Nanobody mutations at an interface with dTDP-4-dehydrorhamnose 3,5-epimerase

Target, a bacterial dTDP-4-dehydrorhamnose 3,5-epimerase: MGDIMDFEVSTLLKHNDHRGYLVEFLKAADLQDHNKQFGQIYYVTFNQKDIIRGNHYHKLTEEWFGVLFGSLQVVLQDVNTNERKIFELHSSEDEFIRLRIGKEIAHAFKCLGESAILLDYANKEYDYGDTDRFPYILLEE

Starting nanobody, numbered sequentially along the chain: QVQLVESGGGLVQPGRSLRLSCAASGYDVEYSGMAWYRQAPGKQRELVASILVSGRTKYADSVKGRFTISRDNGKNTVYLQMNSLKPEDTAVYYCNVYGSDYWGQGTQVTVSS

All structures and outcomes here were computational predictions, and none was measured.

1. As for S32I in CDR1, the binder was predicted to bind about as well as before. Ser32 had hydrogen bonded to the backbone of target Glu88. Isoleucine gave up that bond but lay against target Phe87 and Glu88, while binder Tyr27 gained a hydrogen bond to Glu88. The exchange apparently broke even, and the starting design remained the parent.

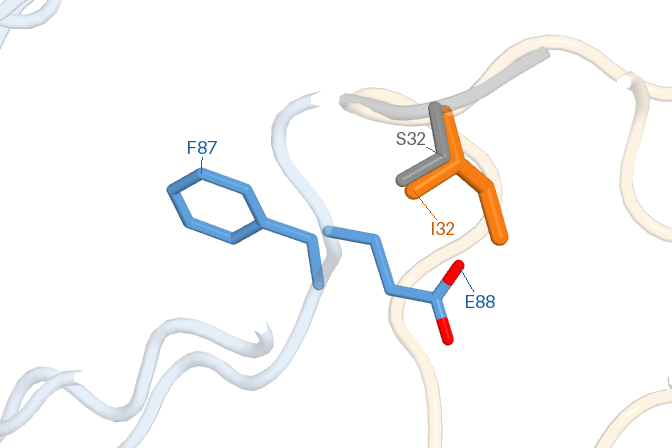
S32I beside target Phe87 and Glu88, with the old side chain in gray, the new one in orange and target residues in blue. Throughout, dashed lines are the polar contacts of just the one model drawn; the text counts only contacts that most of the models share.

2. S32E greatly weakened predicted binding and was dropped. The variant could not be placed reliably on the target, so its contacts were unknown. Replacing the serine that bonded to target Glu88 with another acid plausibly caused repulsion.

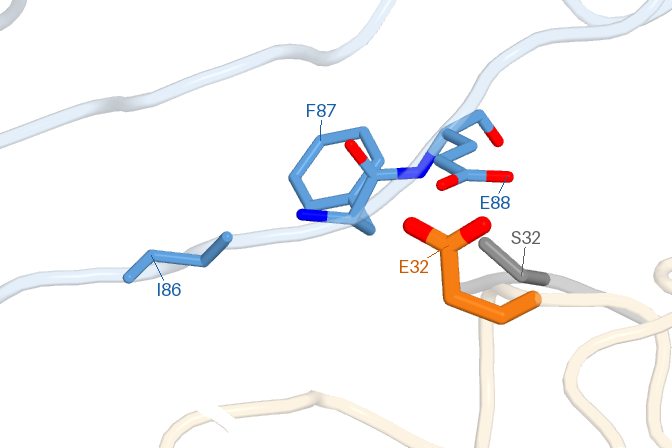
S32E overlaid on the parent's pose, with target Ile86, Phe87 and Glu88.

3. The model said Y31R in CDR1 severely weakened the interface. Tyr31 had covered target Phe7, Val9, Lys85 and Phe87, whereas the arginine variant found no dependable binding position. A largely hydrophobic patch with a lysine beside it probably suited an aromatic ring better than a positive charge. Tyrosine stayed.

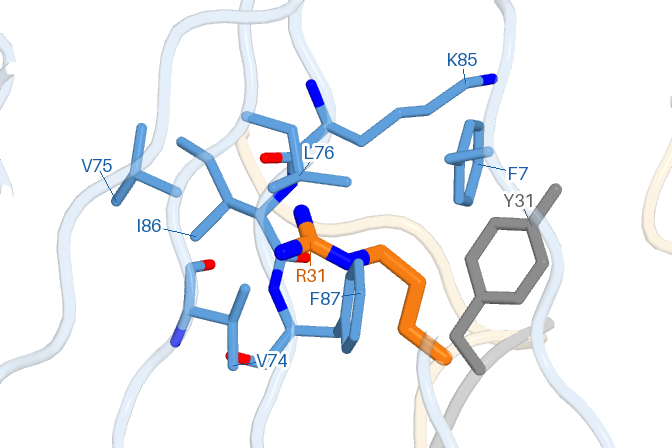
Y31R overlaid on the parent's pose, with target residues including Phe7, Lys85 and Phe87.

4. The verdict on Y27L in CDR1 with S54Q in CDR2 was reduced predicted binding. Tyr27 had rested against target Phe87 and Glu88, and Ser54 had touched target Thr11 and hydrogen bonded to Glu95 through both side chain and backbone. The variant's placement was uncertain. Losing the ring or lengthening the serine could each have been responsible, and neither mutation was kept.

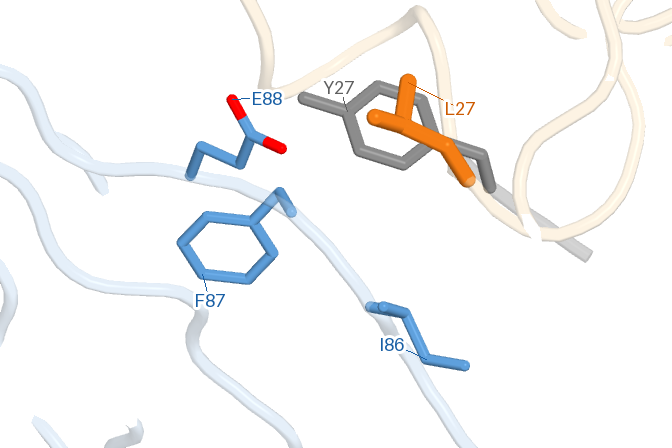
Y27L with target Ile86, Phe87 and Glu88.

5. With L52P in CDR2, modelled binding ended up about the same. Proline met target Glu95 as leucine had, and binder Val97 picked up contact with target Glu88. The position seemed not to need leucine's full reach, but the parent was left unchanged.

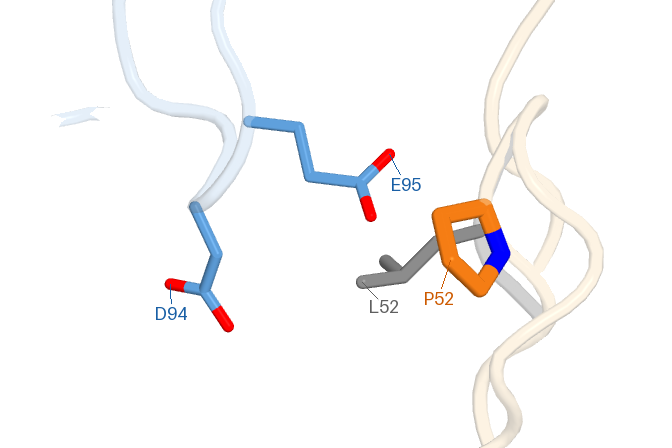
L52P with target Asp94 and Glu95.

6. Y98N with G99N, both in CDR3, improved predicted binding. Tyr98 had contacted target Glu93 and made a backbone hydrogen bond to target His90, and Asn98 only grazed those residues. Gly99 had merely brushed His90, but Asn99 settled against it and hydrogen bonded to target Ser92. A polar side chain reaching this strand end and loop may have outweighed the lost tyrosine contacts, although neither mutation was tested alone. This variant became the parent.

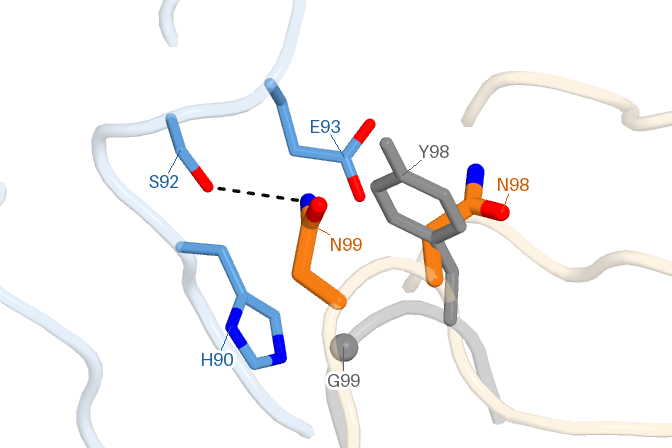
Y98N and G99N with target His90, Ser92 and Glu93.

7. The model said S32L strengthened the interface. Leucine traded the serine's hydrogen bond to the target Glu88 backbone for contact with Phe87 and Glu88. Binder Tyr27 also gained a hydrogen bond to Glu88 and new contacts with target Gln73 and Ile86. Isoleucine had done much the same in variant 1, but without those last contacts, so leucine's shape may have seated CDR1 better, though the two had different parents. Leu32 was carried forward.

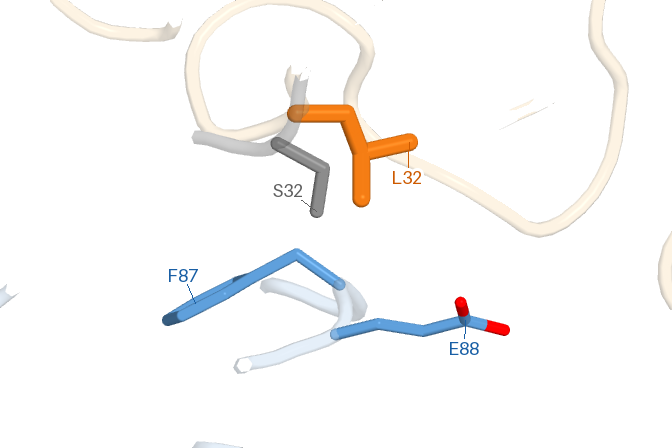
S32L with target Phe87 and Glu88.

8. The verdict on N98V was sharply reduced predicted binding, with no trustworthy placement on the target. Asn98 had only skimmed target His90 and Glu93, so lost contacts did not explain the drop. Valine branches close to the backbone and may have distorted CDR3. Asparagine stayed.

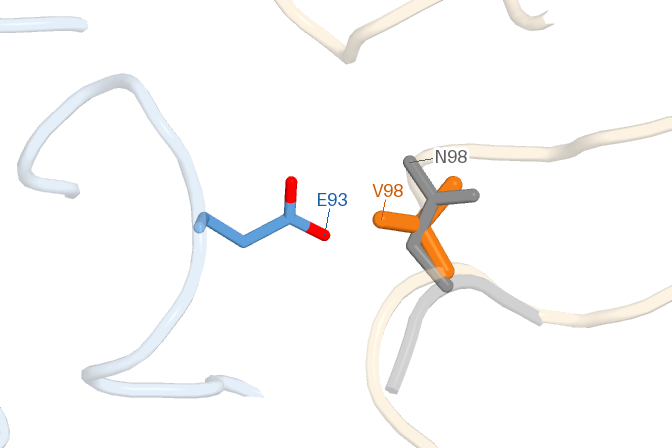
N98V overlaid on the parent's pose, near target Glu93.

9. As for G33A in CDR1, the binder was expected to bind about as well as its parent. Both glycine and alanine made only glancing contact with target Glu93. The added methyl group seemed to fit without contributing, and it was not adopted.

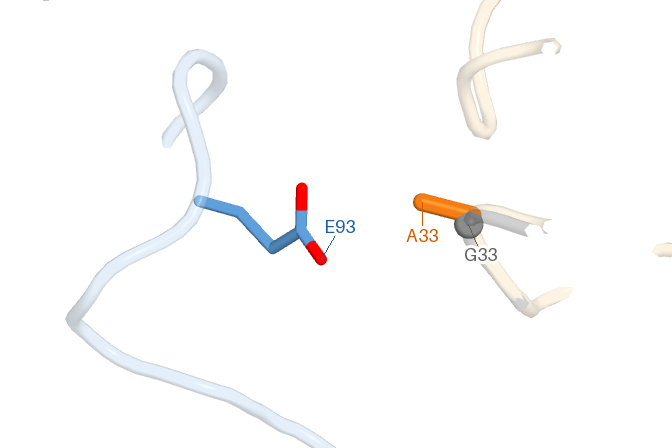
G33A near target Glu93.

10. G33F with S54T greatly weakened predicted binding, and the binder's position became unreliable. Gly33 had sat at the edge of target Glu93, while Ser54 had touched target Thr11 and bonded to Glu95. Threonine retained a hydroxyl, so crowding by the large phenyl ring was a reasonable suspect, but the other variant that altered Ser54 had also suffered. Both mutations were discarded.

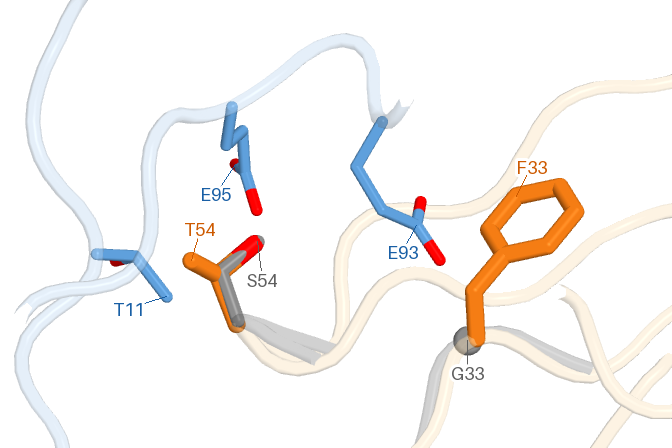
G33F and S54T overlaid on the parent's pose, with target Thr11, Glu93 and Glu95.

11. The model said N99E left the interface about as strong as before. Like asparagine, glutamate lay against target His90 and Ser92 and hydrogen bonded to Ser92. Binder Tyr27 switched its hydrogen bond from target Glu88 to Gln73, and binder Asn98 drew closer to target Glu93. Either an amide or an acid could apparently serve here. The parent kept Asn99.

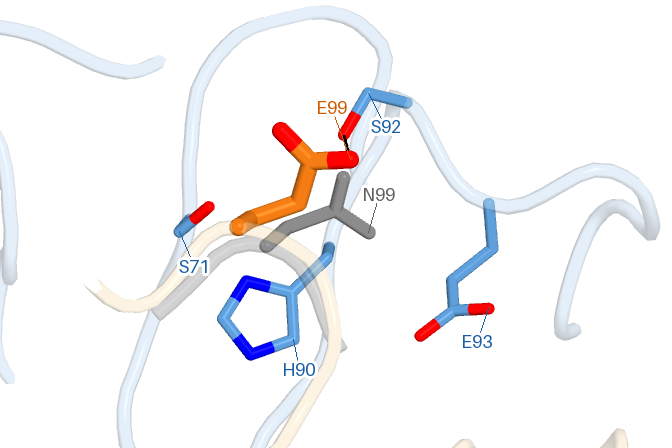
N99E with target Ser71, His90, Ser92 and Glu93.

12. The verdict on D101N with Y102L in CDR3 was improved predicted binding. Neither position touched the target consistently in parent or variant, although Tyr102 had met target Glu88 in the starting design. Elsewhere, binder Tyr27 added a hydrogen bond to target Gln73, and binder Asn99 added a backbone hydrogen bond to target His90. The effect therefore looked indirect, perhaps through loop shape or the removal of a negative charge from a binder facing an acidic surface. Credit could not be divided, and both mutations entered the parent.

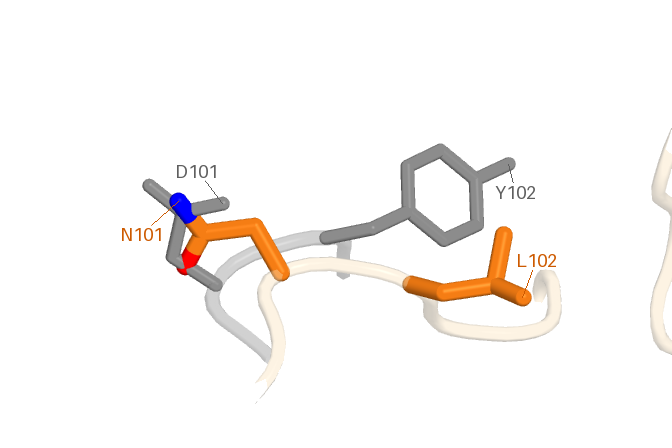
D101N and Y102L, with no target residue close enough to be drawn.

13. With Y27H and D28Q in CDR1, modelled binding ended up far worse, and no convincing complex emerged. Tyr27 had spanned target Gln73, Ile86, Phe87 and Glu88, hydrogen bonding to Gln73 and Glu88. Asp28 had lain against target Lys85 and bonded to the backbone of Ile86, partly through its own backbone. Histidine's shorter reach or glutamine's extra length and lost charge could have upset this grip on the strand. The pair was rejected.

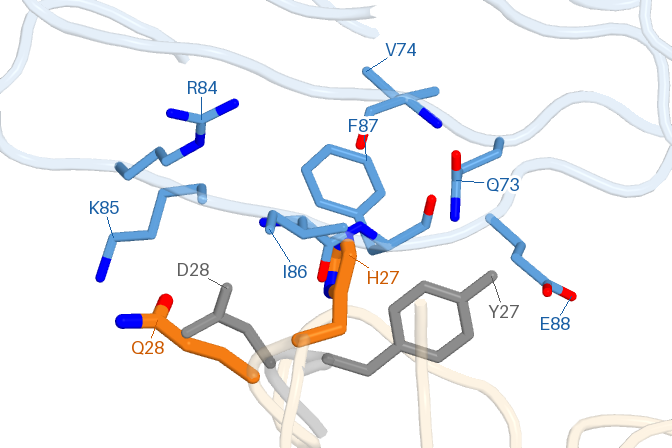
Y27H and D28Q overlaid on the parent's pose, with target residues including Gln73, Lys85, Ile86, Phe87 and Glu88.

14. L32I with L52I greatly weakened predicted binding, leaving the binder's placement in doubt. Leu32 had contacted target Phe87 and Glu88, and Leu52 had contacted target Glu95. Both mutations preserved size and hydrophobicity but moved the branch nearer the backbone. Since Ile32 and Pro52 had each been tolerated in the starting design, the earlier contacts offered no clear explanation. Both leucines stayed.

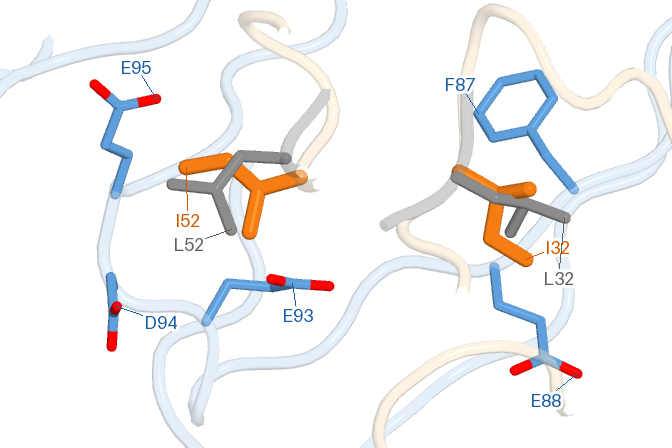
L32I and L52I with target Phe87, Glu88, Glu93, Asp94 and Glu95.

15. The model said N98V, now on the newer parent, again severely weakened the interface. Asn98 had still only grazed target His90 and Glu93, and the valine variant again could not be positioned with confidence. The repeat suggested that valine suited this loop poorly with either version of positions 101 and 102, and it was dropped.

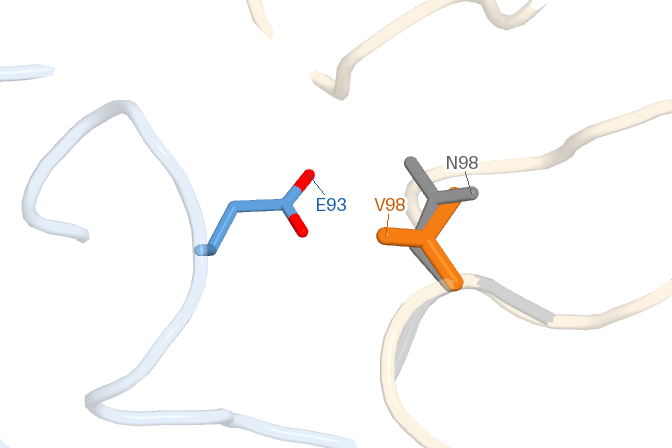
N98V overlaid on the newer parent's pose, near target Glu93.

16. The verdict on N98G was much reduced predicted binding. Glycine brushed target His90 and Glu93 as asparagine had, but neighboring binder Asn99 lost its backbone hydrogen bond to His90 and its packing against target Ser92. With both valine and glycine faring badly, Asn98 seemed to hold the loop in a shape that presented Asn99 to the target. The parent was retained.

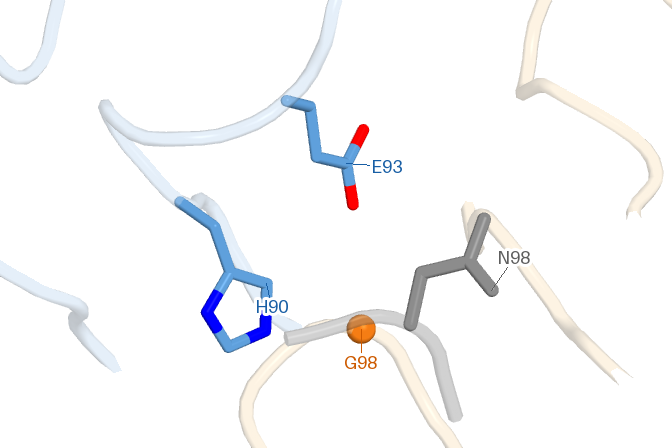
N98G with target His90 and Glu93.

The best design was variant 12, which carried S32L, Y98N, G99N, D101N and Y102L. It was predicted to bind far better than the starting nanobody, with a confidently modelled interface.

Final sequence: QVQLVESGGGLVQPGRSLRLSCAASGYDVEYLGMAWYRQAPGKQRELVASILVSGRTKYADSVKGRFTISRDNGKNTVYLQMNSLKPEDTAVYYCNVNNSNLWGQGTQVTVSS

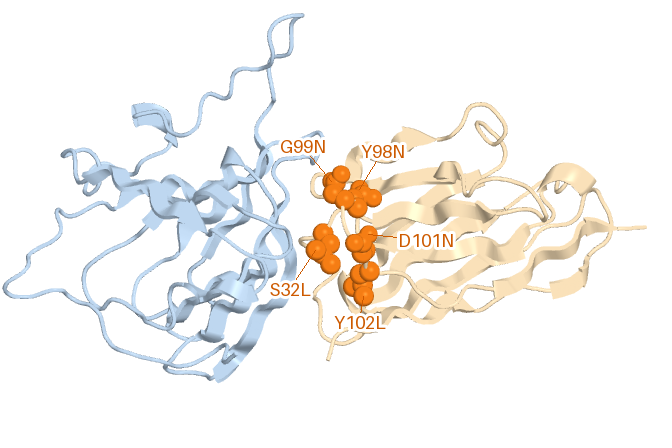
The whole final complex, with the target in pale blue, the binder in pale orange and side chains that differ from the start as orange spheres.

The predictions favored a binder whose CDR1 gripped the target strand from Lys85 to Glu88. That grip used tyrosine at 27 for packing and hydrogen bonds to target Gln73 and Glu88, aspartate at 28 against the Ile86 backbone, an aromatic ring at 31 over Phe7, Val9 and Phe87, and leucine at 32 against Phe87 and Glu88. In CDR2, binder Leu52 and Ser54 met target Glu95, while the untested Val53 lay against target Thr11 and Ile97 and the untested Lys58 formed a salt bridge with target Asp94. In CDR3, the predictions favored asparagine at 98, a hydrogen-bonding side chain at 99 facing target His90 and Ser92, and Asn101 with Leu102 as indirect support.

The clearest things to avoid, by prediction, were arginine at 31, glutamate at 32, and valine or glycine at 98. Replacing Tyr27, Asp28 or Ser54, placing a bulky residue at 33, and putting isoleucine at both 32 and 52 also looked risky, although that evidence came only from paired mutations.